The target is a bacterial protein, the bacteriophage CI repressor helix-turn-helix domain-containing protein.

Target sequence: MPRKYSDINEIARRIIALSALYPTNRAFLDKCGITNHSLITDLKKRRIKNPGADILVKVVKGSGCSGSWLLTGHGNMFDKATTYIEEEVGVSYIMIKETSNLIDEFEKRIESDDCELTDDLQLKISKLMVKILERRMAKELQ

Starting minibinder sequence: SIILEILRHMKRAVRVAKENGGPSDYEAILLHAFLNFAEHHGLEVTPEEEELAREIFREIAKLLQ

Folding the sequences together gives this model.
Amino acid sequence: MPRKYSDINEIARRIIALSALYPTNRAFLDKCGITNHSLITDLKKRRIKNPGADILVKVVKGSGCSGSWLLTGHGNMFDKATTYIEEEVGVSYIMIKETSNLIDEFEKRIESDDCELTDDLQLKISKLMVKILERRMAKELQ
Amino acid sequence: SIILEILRHMKRAVRVAKENGGPSDYEAILLHAFLNFAEHHGLEVTPEEEELAREIFREIAKLLQ
């Protein structure tokens, strides 16, 4: 069971969810240009009940999330229009498909003897990351 | 290791999306989480590498259907 979140404002809960898509709270807040480095903790502890409009604008602009989703909970966390600034380039990049079953598949494989799918996913991601890291190392040697 | 870190980050991102973001955004969420991770670590992702990542996430979605 997830922790009890019923006491946290719904918009605050969605900001907390967005922050989890960054390696650290600081990374999220820096991306949004938010100088209150304790914002996420303050939302979780209810020290801030309703984030002000200036914060919401920064969150939308920095994270690229749908403003409609952030304010209402309706629709997708990211929509096509939000990311289109880079976009005909990045139409394909942000939005189009859903992989609704990734966690469910991990859970199935944990419970079964068949783990090839999970290993294949990890291997493909690892190979991609190695390629990226090798390019950075080559660049640093210039 | 940074490879273990990105795998954990992406698993967390999917869990968060299922709990908070709506049921049908997983390719976009995984790609967004991947690109945010790369940016945080100062890693440049080329358009070709981004396409590869997108194909990986799409392939996973097909296999999970």

All structures and binding effects described here are computed predictions rather than measurements.

## Round 1: Y26R

Y26 lies in helix 2 of the binder. Its contacts are unknown, because the starting design cannot be placed reliably on the target. The predicted outcome of Y26R is a large improvement in engagement, and the variant becomes the running best. R26 has no consistent partner on the target, so direct contacts do not explain the gain.

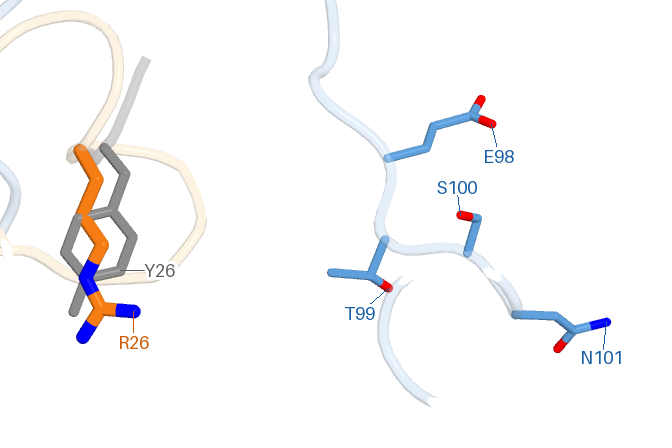
Y26R with target E98, T99, S100 and N101; close-ups show the old side chain in gray, the new in orange and target residues in blue. In every panel, a dashed line is a polar contact in that particular model; the description keeps to bonds found in a majority of the models.

## Round 2: N20F/E59D

In helix 1, N20 rests against target M77. In helix 3, E59 touches target L121 and pairs with K124, close to the like charge of D120. The mutations stabilize the modelled complex, and both are kept.

F20 nestles among target R13, R14, A17, W69, M77 and F106, while D59 retains only the salt bridge. Nonpolar burial and reduced repulsion may both contribute.

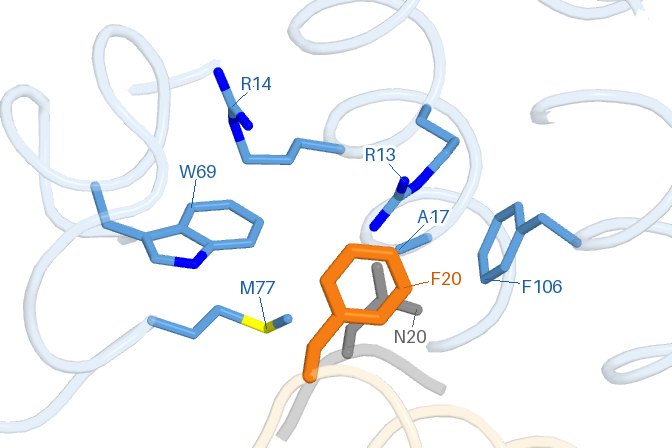
N20F with target R13, R14, A17, W69, M77 and F106.

## Round 3: F20D

F20D replaces the ring in that target pocket with a small carboxylate. With this mutation, the binder is expected to hold the target more loosely, so F20 stays. D20 forms a salt bridge with target R13, which apparently cannot repay the lost packing.

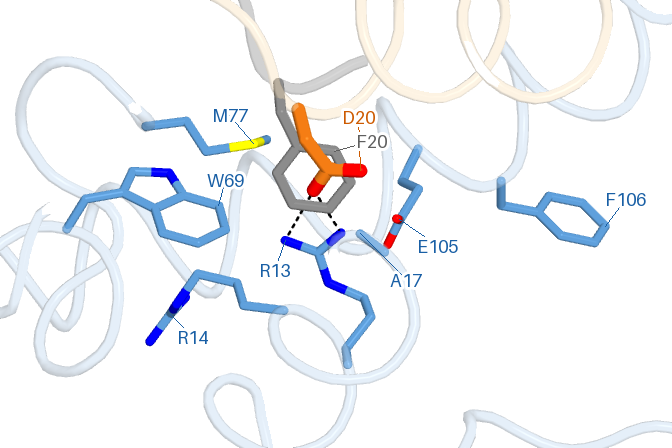
F20D with target R13, W69, M77, F106 and their neighbours.

## Round 4: S24D/L63Q

Loop residue S24 grazes target N76, and L63 in helix 3 brushes target E116, T118 and L121. S24D/L63Q leaves an about equally good binder in the prediction and is set aside. D24 finds no lasting partner and Q63 keeps the same faint contacts, suggesting that both positions are peripheral.

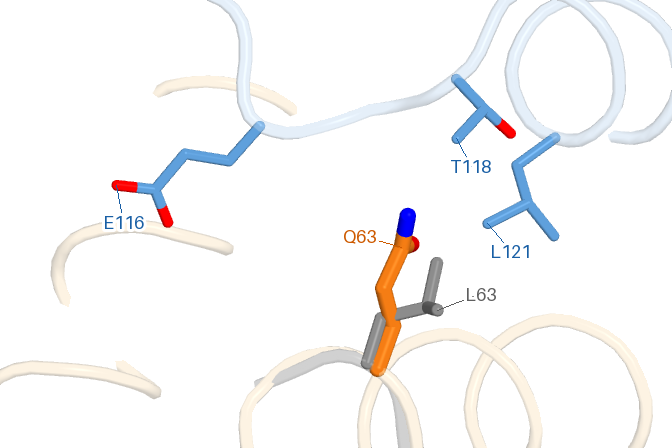
L63Q with target E116, T118 and L121.

## Round 5: T46E

T46, in the loop before helix 3, leans on target R135. Against the running best, T46E is predicted to leave binding essentially unchanged and is not kept. E46 adds a salt bridge to R135, but the bridge from binder D59 to target K124 disappears, perhaps offsetting any benefit.

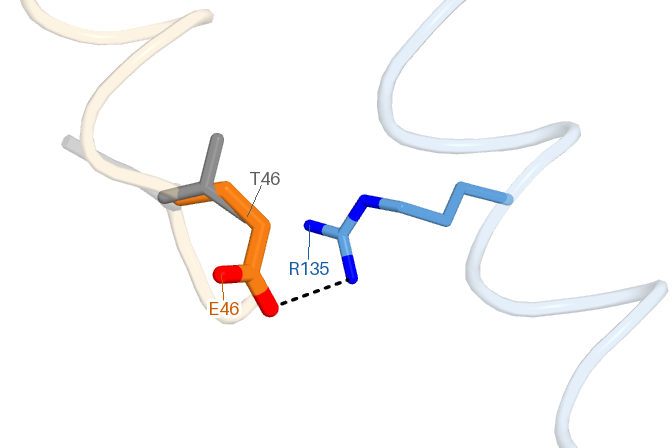
T46E with target R135.

## Round 6: F20L

F20L puts a smaller hydrophobe in place of the ring lodged by target W69, M77 and F106. The computed outcome is little change in engagement, and F20 remains. L20 still reaches target A17, M77 and F106. Alongside the aspartate result, this suggests that nonpolar character matters more here than aromaticity.

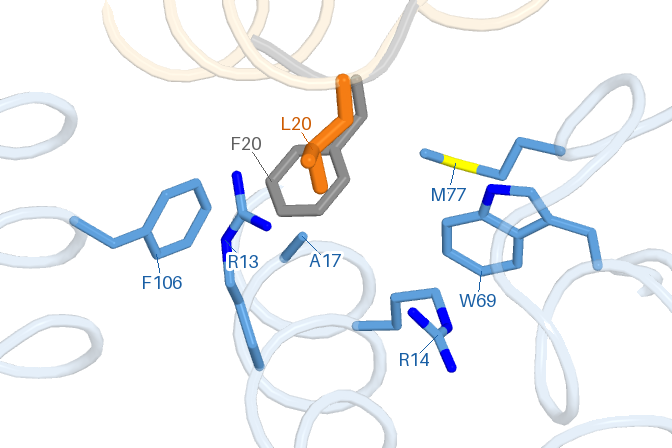
F20L with target R13, R14, A17, W69, M77 and F106.

## Round 7: D25N/H40F/L63Q

Loop residue D25 touches target N76 and hydrogen-bonds to the M77 backbone. H40 in helix 2 lies against target P23, while binder L63 skims the interface edge. The combination is predicted to stabilize the complex, and all three mutations carry forward.

N25 adds a hydrogen bond to the backbone of target F78, F40 extends its packing to target A27, and Q63 remains marginal. An amide can donate hydrogen bonds that a carboxylate cannot, and a phenyl ring plausibly suits the proline and alanine surface, but neither effect is isolated.

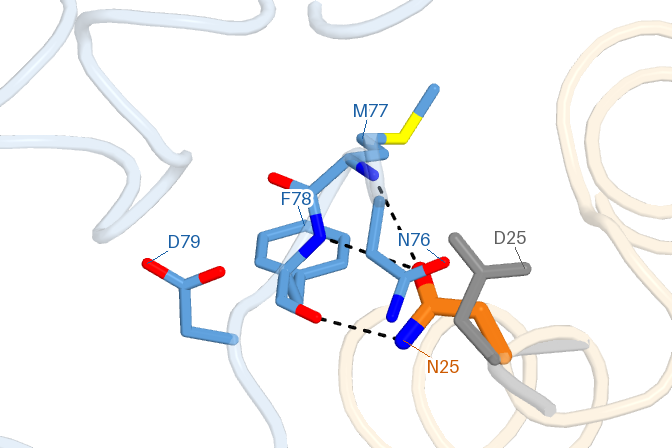
D25N with target N76, M77, F78 and D79.

## Round 8: H32Y/F40P/D59N

In helix 2, H32 contacts target F78 and F40 covers target P23 and A27; binder D59 pairs with target K124. With these mutations, the modelled binder holds the target far more loosely, and the running best stands.

Y32 gains packing on target L21, Y22 and S63, with hydrogen bonds to Y22 and the S63 backbone. P40 and N59, however, scarcely reach the target, and binder N36 loses its hydrogen bond to the target's L21 backbone. Proline may distort the helix, though any of the mutations could contribute.

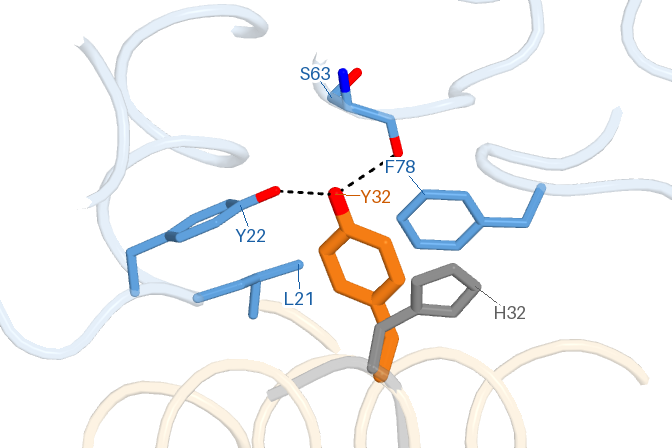
H32Y with target L21, Y22, S63 and F78.

## Round 9: G22P/I60V

Loop residue G22 has no regular partner, while I60 in helix 3 sits against target L117 and L121. G22P/I60V yields a binder of similar predicted strength and is not retained. V60 keeps both leucine contacts, so the smaller hydrophobe seems sufficient. P22 meets target N76 and Y93 without evident benefit.

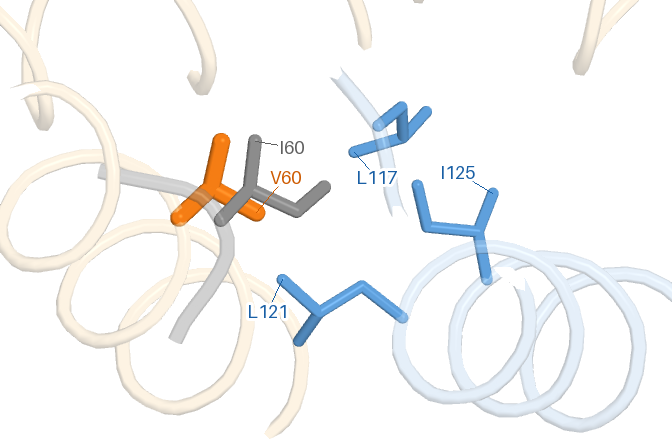
I60V with target L117, L121 and I125.

## Round 10: A13E/E39I/E49Y

A13 in helix 1 grazes target L21, and E39 in helix 2 pairs with target K31. E49 in helix 3 lies along target L128, K131 and I132 and bridges to R135. Against the running best, the triple mutant is predicted to be a much poorer binder and is discarded.

The pose shifts, both salt bridges vanish, and helix 1 loses packing. E13 and I39 only brush the target, and Y49 keeps just I132. Lost charge pairing and a carboxylate beside leucine are both plausible causes.

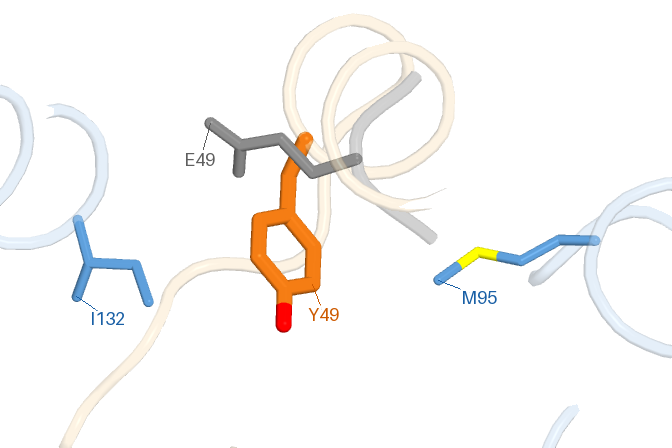
E49Y with target M95 and I132, the old binder overlaid on the new pose.

## Round 11: K11R/D59E/Q63A

K11 in helix 1 rests on target L117. In helix 3, D59 pairs with target K124 and Q63 skims target T118 and L121. The predicted effect on engagement is negligible, and the running best is unchanged.

R11 adds a hydrogen bond to target Q122, and A63 falls out of contact. E59 keeps its salt bridge and regains target L121 but again approaches D120, so small gains and costs may cancel.

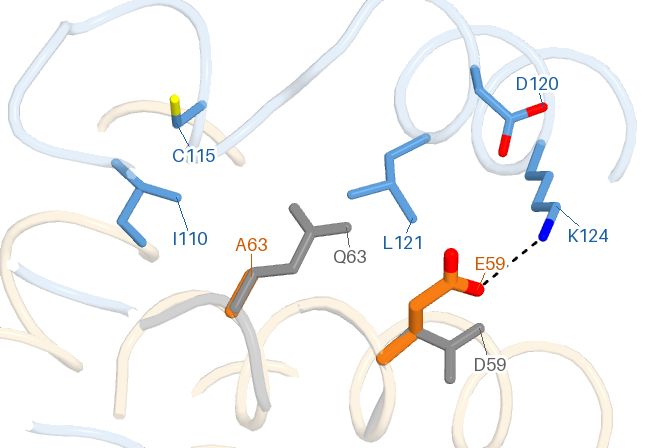
D59E/Q63A with target D120, L121 and K124, the old binder overlaid on the new pose.

## Round 12: A13I/F37I/E44L

A13 lightly touches target L21, and F37 in helix 2 spans target P23 and M129. Loop residue E44 pairs with target K139 and makes a backbone hydrogen bond to R135. The mutations greatly destabilize the computed complex and are dropped.

In a shifted pose, I13 presses on target L21, I37 loses target M129, and L44 keeps only the backbone bond. Crowding at position 13 could be responsible, as could the lost ring or charge.

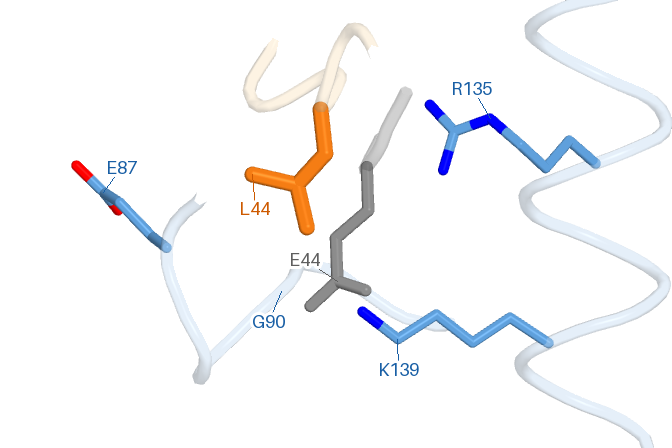
E44L with target E87, G90, R135 and K139.

## Round 13: H32F

H32, which touches target F78, now changes alone. With H32F, the binder is expected to bind more loosely, so histidine stays. F32 reaches target L21, Y22, S63 and F78, as tyrosine does in round 8, and these added contacts do not explain the loss. The site may prefer a smaller, polar ring.

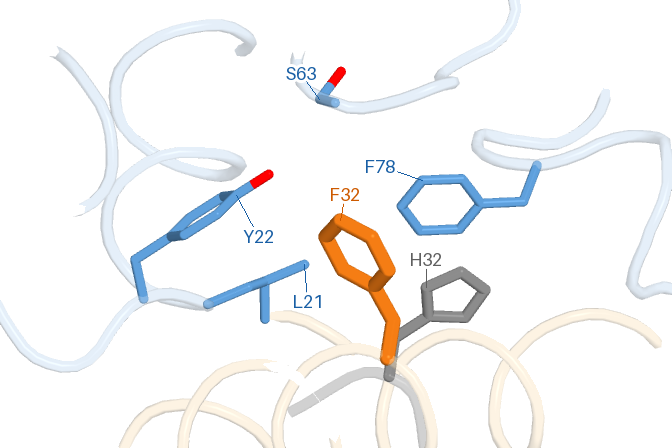
H32F with target L21, Y22, S63 and F78.

## Round 14: V45F/E49D

Loop residue V45 just reaches target I132 and R135, on the helix that binder E49 also contacts. V45F/E49D leaves a far weaker binder in the prediction and is rejected.

F45 settles on target I132, and D49 pairs with target K131 and R135. Meanwhile, binder F34 loses target I132 and binder L43 loses target L133, suggesting that the new ring displaces existing packing.

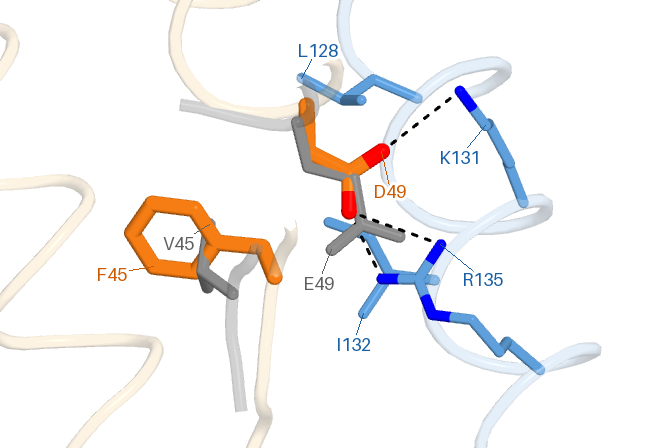
V45F/E49D with target L128, K131, I132 and R135.

## Round 15: V14A/E49D

V14 in helix 1 contacts target L117, and E49 is the salt-bridge partner of target R135. Against the running best, V14A/E49D is predicted to bind about equally well and is not adopted.

A14 makes only glancing contacts, while D49 again pairs with target K131 and R135. Since aspartate is tolerated here, the previous loss probably stems from V45F, alone or in combination with it.

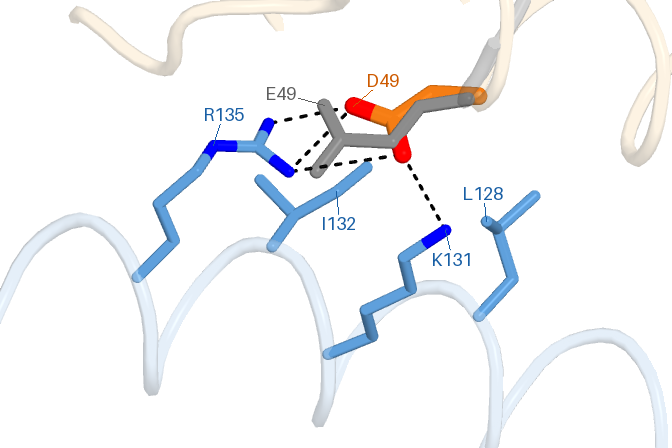
E49D with target L128, K131, I132 and R135.

## Round 16: G22P/L52E

G22 makes no persistent contact, and L52 in helix 3 lies against target L128 and K131. The pair leaves the modelled complex about as stable as before and is not kept. P22 grazes target G75 and N76. E52 keeps target L128 and forms a salt bridge with K131, apparently an even trade for packing.

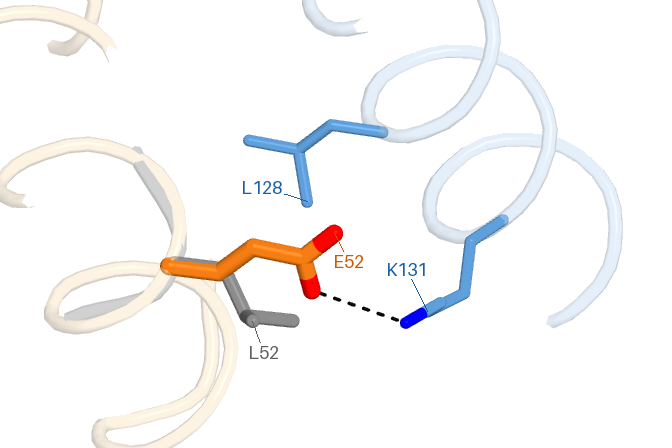
L52E with target L128 and K131.

## What the target favors

The best design overall comes from round 7 and carries N20F/D25N/Y26R/H40F/E59D/L63Q. It has a confidently modelled interface and is predicted to bind far better than the start.

Final sequence: SIILEILRHMKRAVRVAKEFGGPSNREAILLHAFLNFAEFHGLEVTPEEEELAREIFRDIAKQLQ

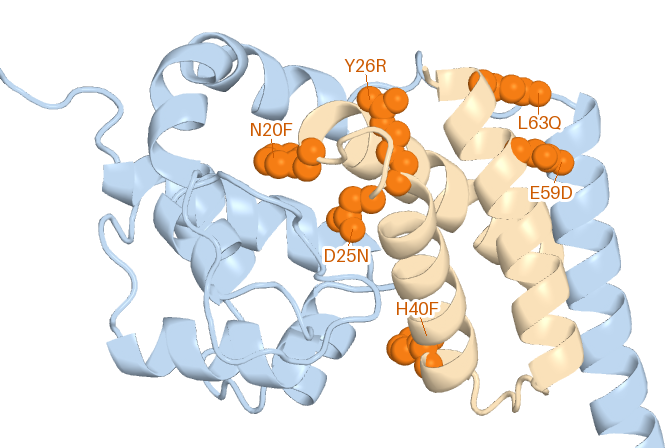
The final complex, with the target pale blue, the binder pale orange and side chains that differ from the start as orange spheres.

The predictions favor a broad nonpolar face. Binder I2, I3, I6, L7, M10, F34, F37, L43, I56 and I60 cover the target's hydrophobic surface from L117 to L133, although most of these positions are untested. Position 20 suits phenylalanine or leucine against target A17, M77 and F106. An amide at 25 facing the target backbone and a phenyl ring at 40 beside target P23 are favored as part of one set of mutations. Arginine at 26 is strongly favored over tyrosine, for reasons the contacts do not reveal.

Acidic binder residues at 39, 44, 49 and 59 complement target K31, K139, R135 and K124 respectively, but extra salt bridges from 46 or 52 bring no evident gain. The predictions disfavor aspartate at 20 and phenylalanine in place of H32. With less certainty, because the mutations come in groups, they also disfavor proline at 40, bulk at 13 or 45, and removing F37 or the acids at 39, 44 and 49. Preserving the existing packing appears to matter more than adding contacts.